Substitutions in a minibinder against a DUF5606 domain

A surface that mixes hydrocarbon with charge asks two things of a binder: it must cover the greasy side chains, and it must leave the polar groups beside them either paired or in water. This site on a DUF5606 domain-containing protein from Bacteroidota posed that problem, with isoleucines, methionines and aromatic rings lying among lysines, serines and carboxylates. All structures and binding outcomes described here were computed, not measured.

Target sequence: MRIREIVAISGMGGLFKVEGQKVNGLIVTSLAEGWTKFVSNRQNMFSPLDNISIYTDADNVELADLFLDIHAKMAEHPAPDSNADGAALRNWFLAILPTHDQEKVYTSDIKKIIKWYHILNEHGIIDDEIKARAEEEASGNKEVTEEKGSEQ

Starting binder: QPPPLILFLDDEEDIQNVVENYDARYAPYVESPDSPYTRQFIRALARRLGEELSDEEIDRLAAEGSRVIRRLIAELRRRQ

Co-folded model of the target and the binder:
Amino acid sequence: MRIREIVAISGMGGLFKVEGQKVNGLIVTSLAEGWTKFVSNRQNMFSPLDNISIYTDADNVELADLFLDIHAKMAEHPAPDSNADGAALRNWFLAILPTHDQEKVYTSDIKKIIKWYHILNEHGIIDDEIKARAEEEASGNKEVTEEKGSEQ
Amino acid sequence: QPPPLILFLDDEEDIQNVVENYDARYAPYVESPDSPYTRQFIRALARRLGEELSDEEIDRLAAEGSRVIRRLIAELRRRQ
């Protein structure tokens, strides 16, 4: 399961896997609860995780990339409890992404990032994403190498 | 231009953040012309007040625009 298959849904807590697309909404499975149902785009706003970025003082960082970076840094910089006070949340996020725009990124956003990270990680989605990206990169390098060799 | 992070979830803290920071953080996106956020905000704020509105009620309220959102925020602030 890839991060690109995951959406957040306004008015509904947690994260959802997209199972199918209809003209007027999505068929989704709740990662937390396991049910599958149709959710209308008239009643809800869908936010694919791949479309979310985090403000910085330079180029924005894609949330999907940030989750992988959080995962890689977790041993040295363990995430605080999502209910920790704002200073603890901010200090942790500064260790992860020192360049984030502190005026545009609220501590409530940091809490949501932590909650979503744990959902994704507990469902093996972070590990799946890492493996898939590595395979995509290896296949691209292999194709380029074979093409150059064939020209000989 | 999508906003960073989706902040309009059903979490109590998300709604409290809307109540406390509306003018500085949310108004530029929610009150822009043809904003897609008006219905979502009305529904979430009304739920926080204990009201589950029908789609027709949301449509009627959304036609008033951001004035409805500001009234709901004012009511929530009065409860605090």

The 80-residue binder met the target through an N-terminal loop and three helices. Each round applied substitutions to the parent sequence, meaning the best design up to that point.

Round 1 tried D11P+R25I, and predicted affinity was lower. Binder D11 had formed a salt bridge with target K115, while R25 in the first helix had paired with target D109 and leaned on Y106. The variant could not be placed reliably, so the loss of those ion pairs is only a possible cause.

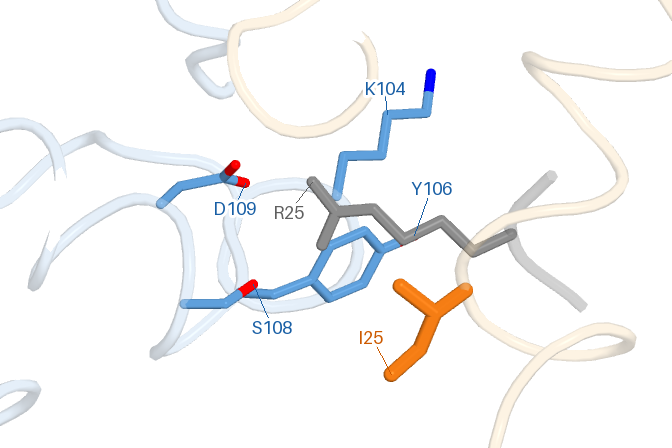
R25I near target K104, Y106, S108 and D109, with the old side chain gray, the new one orange and target residues blue. Each close-up shows one of several predicted models, with close polar atoms joined by dashes; only those that persist from model to model count as bonds in the text.

In round 2, I6H+R25Y+V30T left predicted affinity essentially unchanged, and the parent sequence was kept. Binder I6 had rested on target S47 and I52, whereas H6 lay against target Y106 and hydrogen-bonded to D109. Binder Y25 gave up the arginine's contacts, and position 30 had no lasting partner either way. Gains and losses may have cancelled.

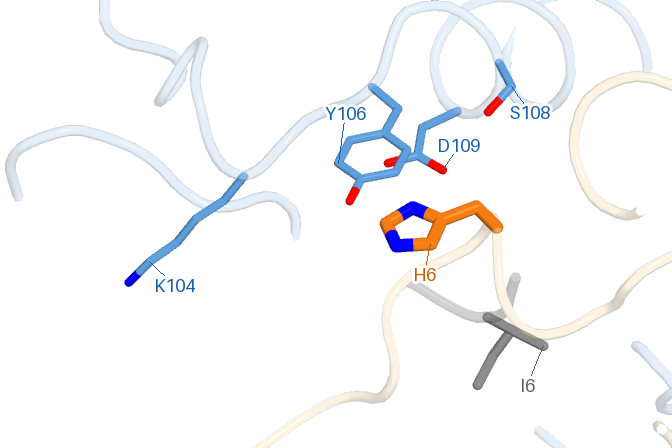
I6H near target K104, Y106, S108 and D109, with the old binder laid onto the new pose.

D10E+E13I+N21F, in round 3, was inferior by the score. Binder D10 had grazed the target loop at G11, E13 had paired with target K111, and N21 had touched target Y106. Isoleucine cannot keep that salt bridge, but with no dependable model of the complex the cause remained open.

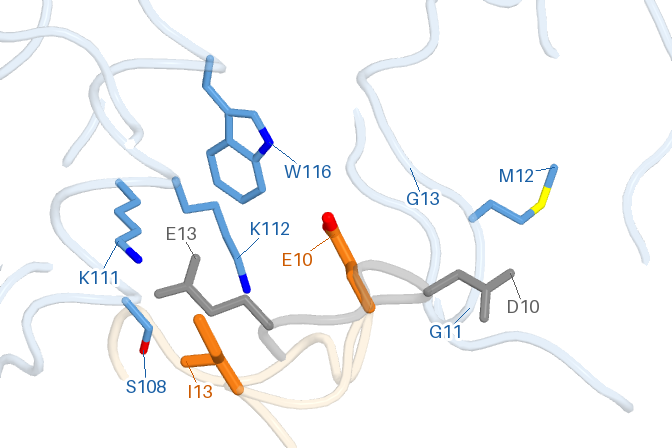
D10E+E13I near target G11, M12, K111 and K112.

Round 4 introduced I6H+L9I+R25Y, and predicted affinity was much higher, making this the parent sequence. Binder H6 exchanged the isoleucine's partners for target Y55 and Y106 and hydrogen-bonded to the K104 backbone, a role suited to a ring that is both flat and polar. Binder Y25 traded target D109 and Y106 for a hydrogen bond to E103 and contact with K104. Binder P2 and P3 gained contacts along target N51 to S53, while binder I9 only brushed target S10. Since round 2 shared two of these substitutions, L9I may have helped the loop settle, or V30T may have interfered earlier.

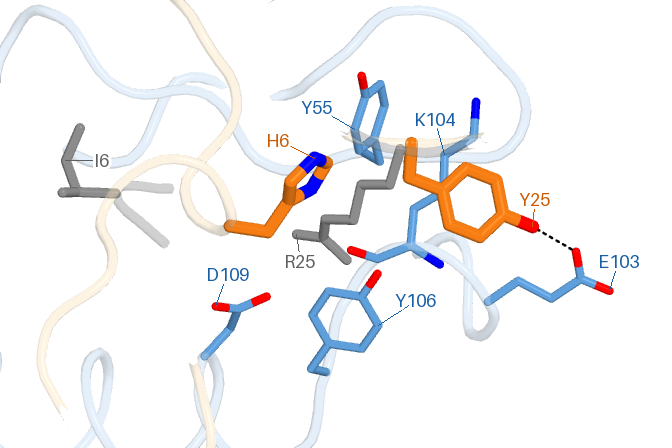
I6H+R25Y near target Y55, E103, K104 and Y106, with the old binder laid onto the new pose.

With D10E+Y26I+R43Q, round 5 gave lower predicted affinity. Binder E10 reached target K112 and K115 in new salt bridges, but I26 scarcely met target Y106, where the tyrosine had packed, and binder Q43 lost the arginine's hydrogen bond to the target R42 backbone. The added ion pairs apparently did not cover the losses.

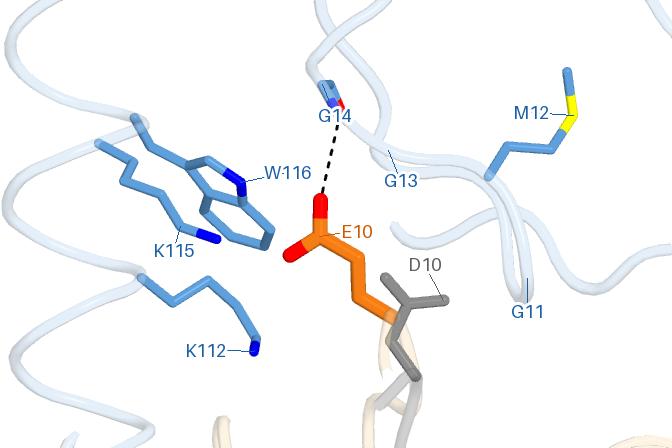
D10E beside target G11 to G14, K112 and K115.

Round 6, P2Q+F8L+Q40Y, was far inferior by the score. Binder F8 had nestled among target A8, I9, S10, S47, K112 and W116, and leucine kept only S10, K112 and W116. Binder Y40 held target M45 but lost S10, while Q2 preserved the backbone bond to target S53. Underfilling the phenylalanine's pocket is a plausible cause, though it was not tested alone.

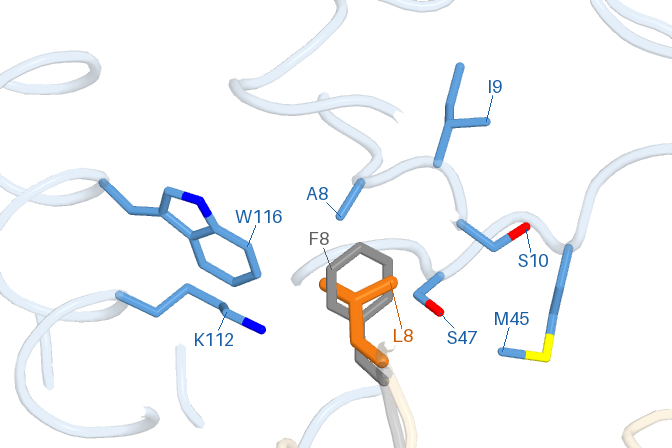
F8L among target A8, I9, S10, S47, K112 and W116.

P4V+F8H+D10N followed in round 7, with much lower predicted affinity. Binder H8 hydrogen-bonded to target S47 but gave up most of the phenyl ring's packing, suggesting that a smaller, polar ring suited this pocket poorly. Binder V4 still met target Y55 and N10 found backbone partners, but P2 came away from the target.

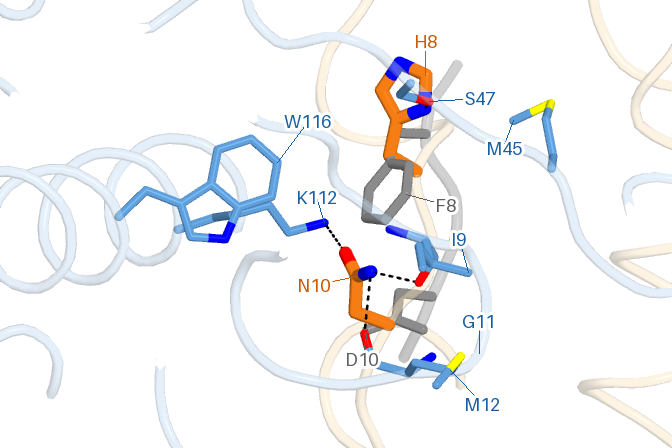
F8H+D10N near target I9, M12, S47, K112 and W116.

In round 8, H6N+I9P+A24E proved far inferior by the score, and no trustworthy placement emerged. Asparagine removed the ring that had lain against target Y55 and Y106, and proline may have distorted the backbone next to binder F8. Binder A24 had made no persistent contact.

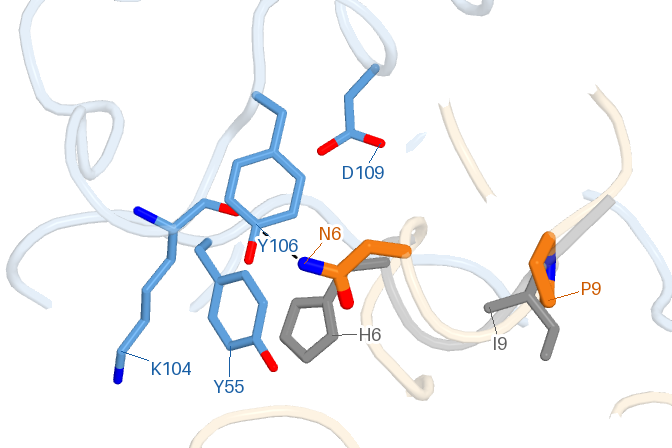
H6N+I9P, with target Y55, K104, Y106 and D109.

Round 9 brought Q1T+Q40M+R43E and much lower predicted affinity. Binder M40 kept the glutamine's partners, target S10 and M45, and position 1 had hardly been engaged. Binder E43 lost the bond to the target R42 backbone, probably because a carboxylate cannot donate hydrogen bonds as arginine does.

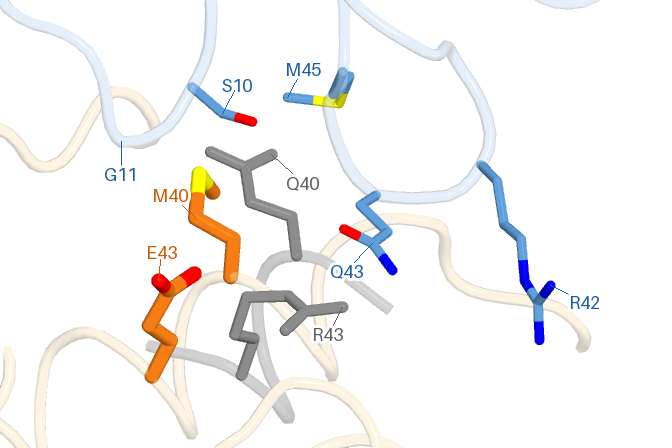
Q40M+R43E near target S10, R42, Q43 and M45.

For P3R+H6N+V30T, in round 10, predicted affinity was lower. Binder N6 retained the target K104 backbone bond and Y106 contact but no longer reached Y55. Binder R3 made main-chain bonds with target N51 and S53 while P2 lost its hold, and T30 stayed out of the interface. Either loss could have contributed.

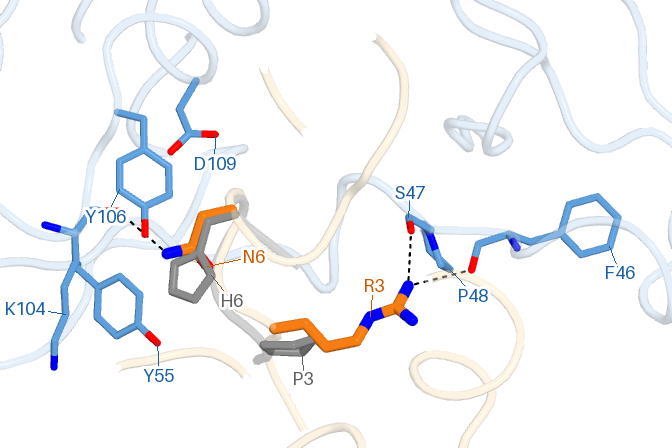
P3R+H6N near target S47, Y55, K104 and Y106.

Round 11 tested I9T+P36A+D59W, which was far inferior by the score. Binder W59 lay against target R42 but could not replace the aspartate's salt bridge. Binder positions 9 and 36 had made only glancing contacts, yet the whole pose shifted and the backbone bonds from P2 and P3 to target S53 broke. The contacts did not reveal which substitution moved it.

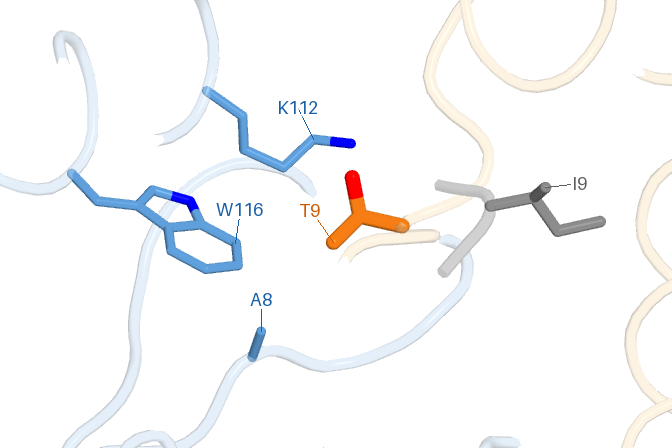
I9T near target A8, K112 and W116, with the old binder laid onto the new pose.

P3F+F8Y+D55E gave much lower predicted affinity in round 12. Binder Y8 kept most of the pocket and bonded to the target I9 backbone but lost target S47, which binder F3 now touched. Binder E55 stayed against target Q43, and P2 again detached. The larger residues may have crowded the loop, despite the new hydrogen bonds.

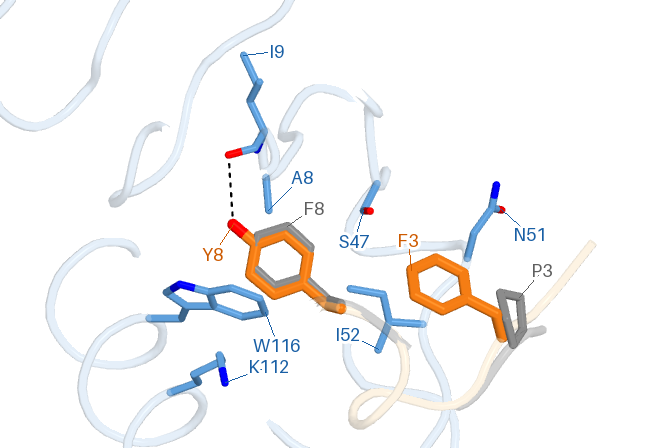
P3F+F8Y among target I9, S47, N51, I52 and W116.

Round 13 combined Y26L+D55E, and the result was far inferior by the score. Leucine at binder position 26, like isoleucine before it, only skimmed target Y106, suggesting that an aromatic ring fitted better there. Binder E55 sat loosely by target R42 and Q43, and the first helix lost hydrogen bonds to target T107 and S108.

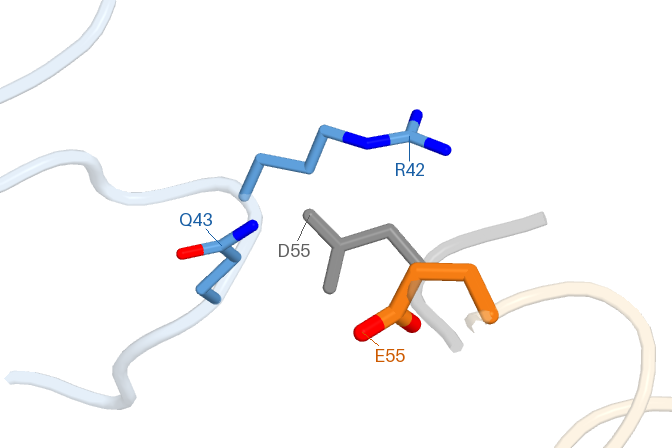
D55E beside target R42 and Q43.

After L5M+E13Y in round 14, predicted affinity was much lower. Binder M5 kept all the leucine's partners, including target I52, I54, I113 and W116. The clearer loss was at binder position 13, where tyrosine gave up a salt bridge to target K111 and a hydrogen bond to T107. Binder H6 also lost its bond to target K104.

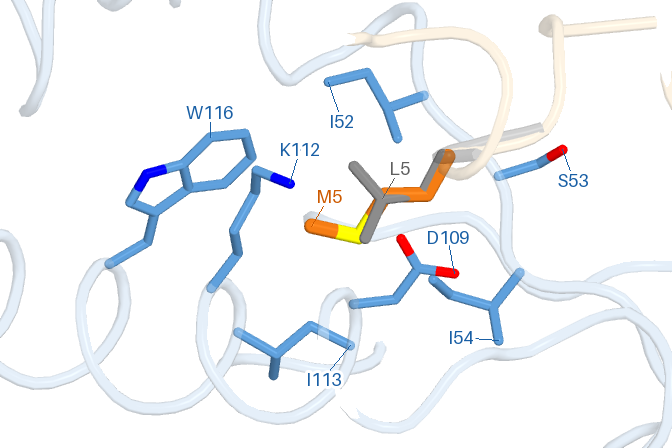
L5M among target I52, I54, K112, I113 and W116.

Round 15, P3R+P4V+L5M, came out far inferior by the score. Binder R3 added hydrogen bonds and V4 remained on target Y55, but M5 lost target I113 and P2 disengaged, as it had with every replacement of P3 or P4. The prolines probably held this segment in a shape ready to pair with the target backbone.

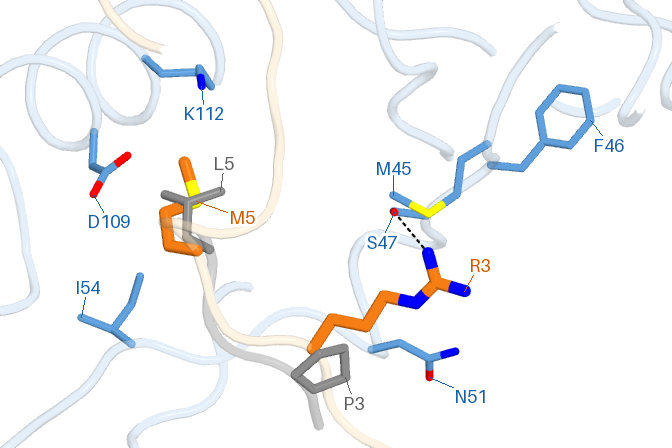
P3R+L5M near target M45, S47, N51, I54 and K112.

In round 16, Y37F+R43A led to lower predicted affinity. Binder F37 still touched target M45, but A43 could not bond to the target R42 backbone, and the N-terminal prolines lost some packing. Every replacement of binder R43 had lost that bond and fared worse, although always alongside other substitutions.

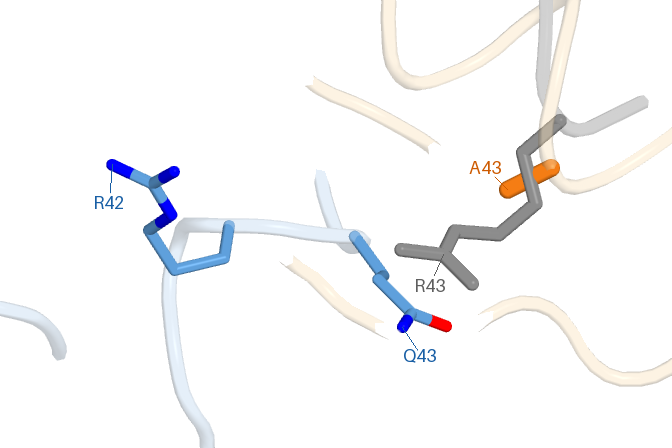
R43A beside target R42 and Q43.

L5Y+E13Q, in round 17, was far inferior by the score, and the complex could not be modelled with confidence. Tyrosine may have been too bulky for the leucine's place among target I52, I54, I113 and W116, and glutamine lacked the charge that had paired with target K111.

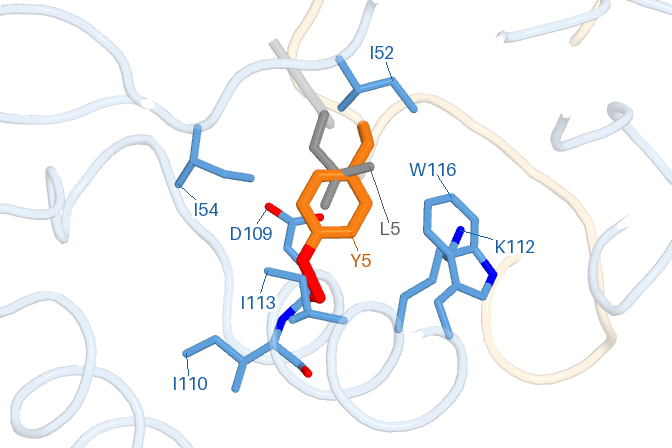
L5Y near target I52, I54, I113 and W116.

Round 18 tried A24E+Q40H, and predicted affinity was higher, so both substitutions were kept. Binder E24, like the alanine, had no lasting contact, and H40 retained target M45 while losing S10. These local changes did not explain the gain. Elsewhere, binder N21 met target Y106 and D55 formed a salt bridge with target R42, while E13 lost its bond to target T107, so the benefit may have been indirect.

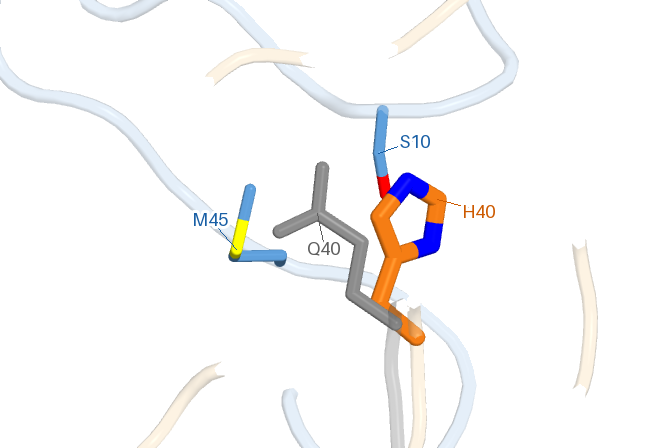
Q40H beside target S10 and M45.

The best design overall carried I6H+L9I+A24E+R25Y+Q40H. Its predicted affinity was much higher than that of the starting binder, and its interface was modelled with confidence.

Final binder: QPPPLHLFIDDEEDIQNVVENYDEYYAPYVESPDSPYTRHFIRALARRLGEELSDEEIDRLAAEGSRVIRRLIAELRRRQ

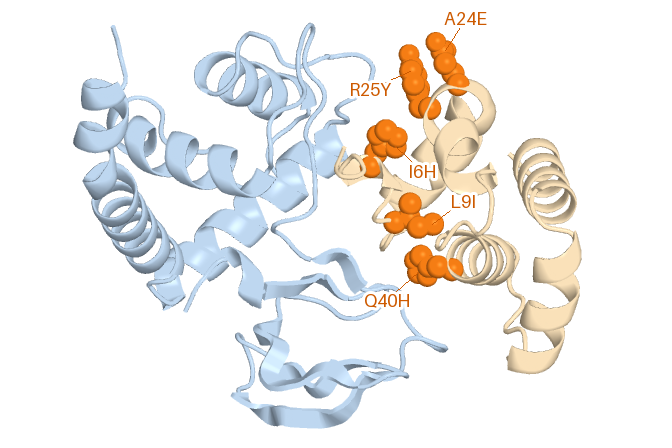
The final complex, with the target pale blue, the binder pale orange and the side chains changed from the start as orange spheres.

The predictions favor a binder whose N-terminal loop carries much of the interface. That means prolines at positions 2 to 4 presenting the backbone to target S53, leucine at 5 among the target's isoleucines, histidine at 6 against target Y55 and Y106, and phenylalanine at 8 reaching from target A8 to W116. Binder H6 and Y25 paid off in the company of I9. On the helices, the predictions favor tyrosines at binder positions 25 and 26, acids at 13 and 14 for target K111 and K112, arginine at 43, and acids at 55 and 59 around target R42, with E24 and H40 favored as a pair.

They argue against replacing the N-terminal prolines, changing the size or polarity of binder L5 and F8, putting an aliphatic residue at 26, or removing the charge at 13 or 59. Because substitutions always came in groups, these preferences are inferences, but extra hydrogen bonds and salt bridges repeatedly failed to make up for lost packing.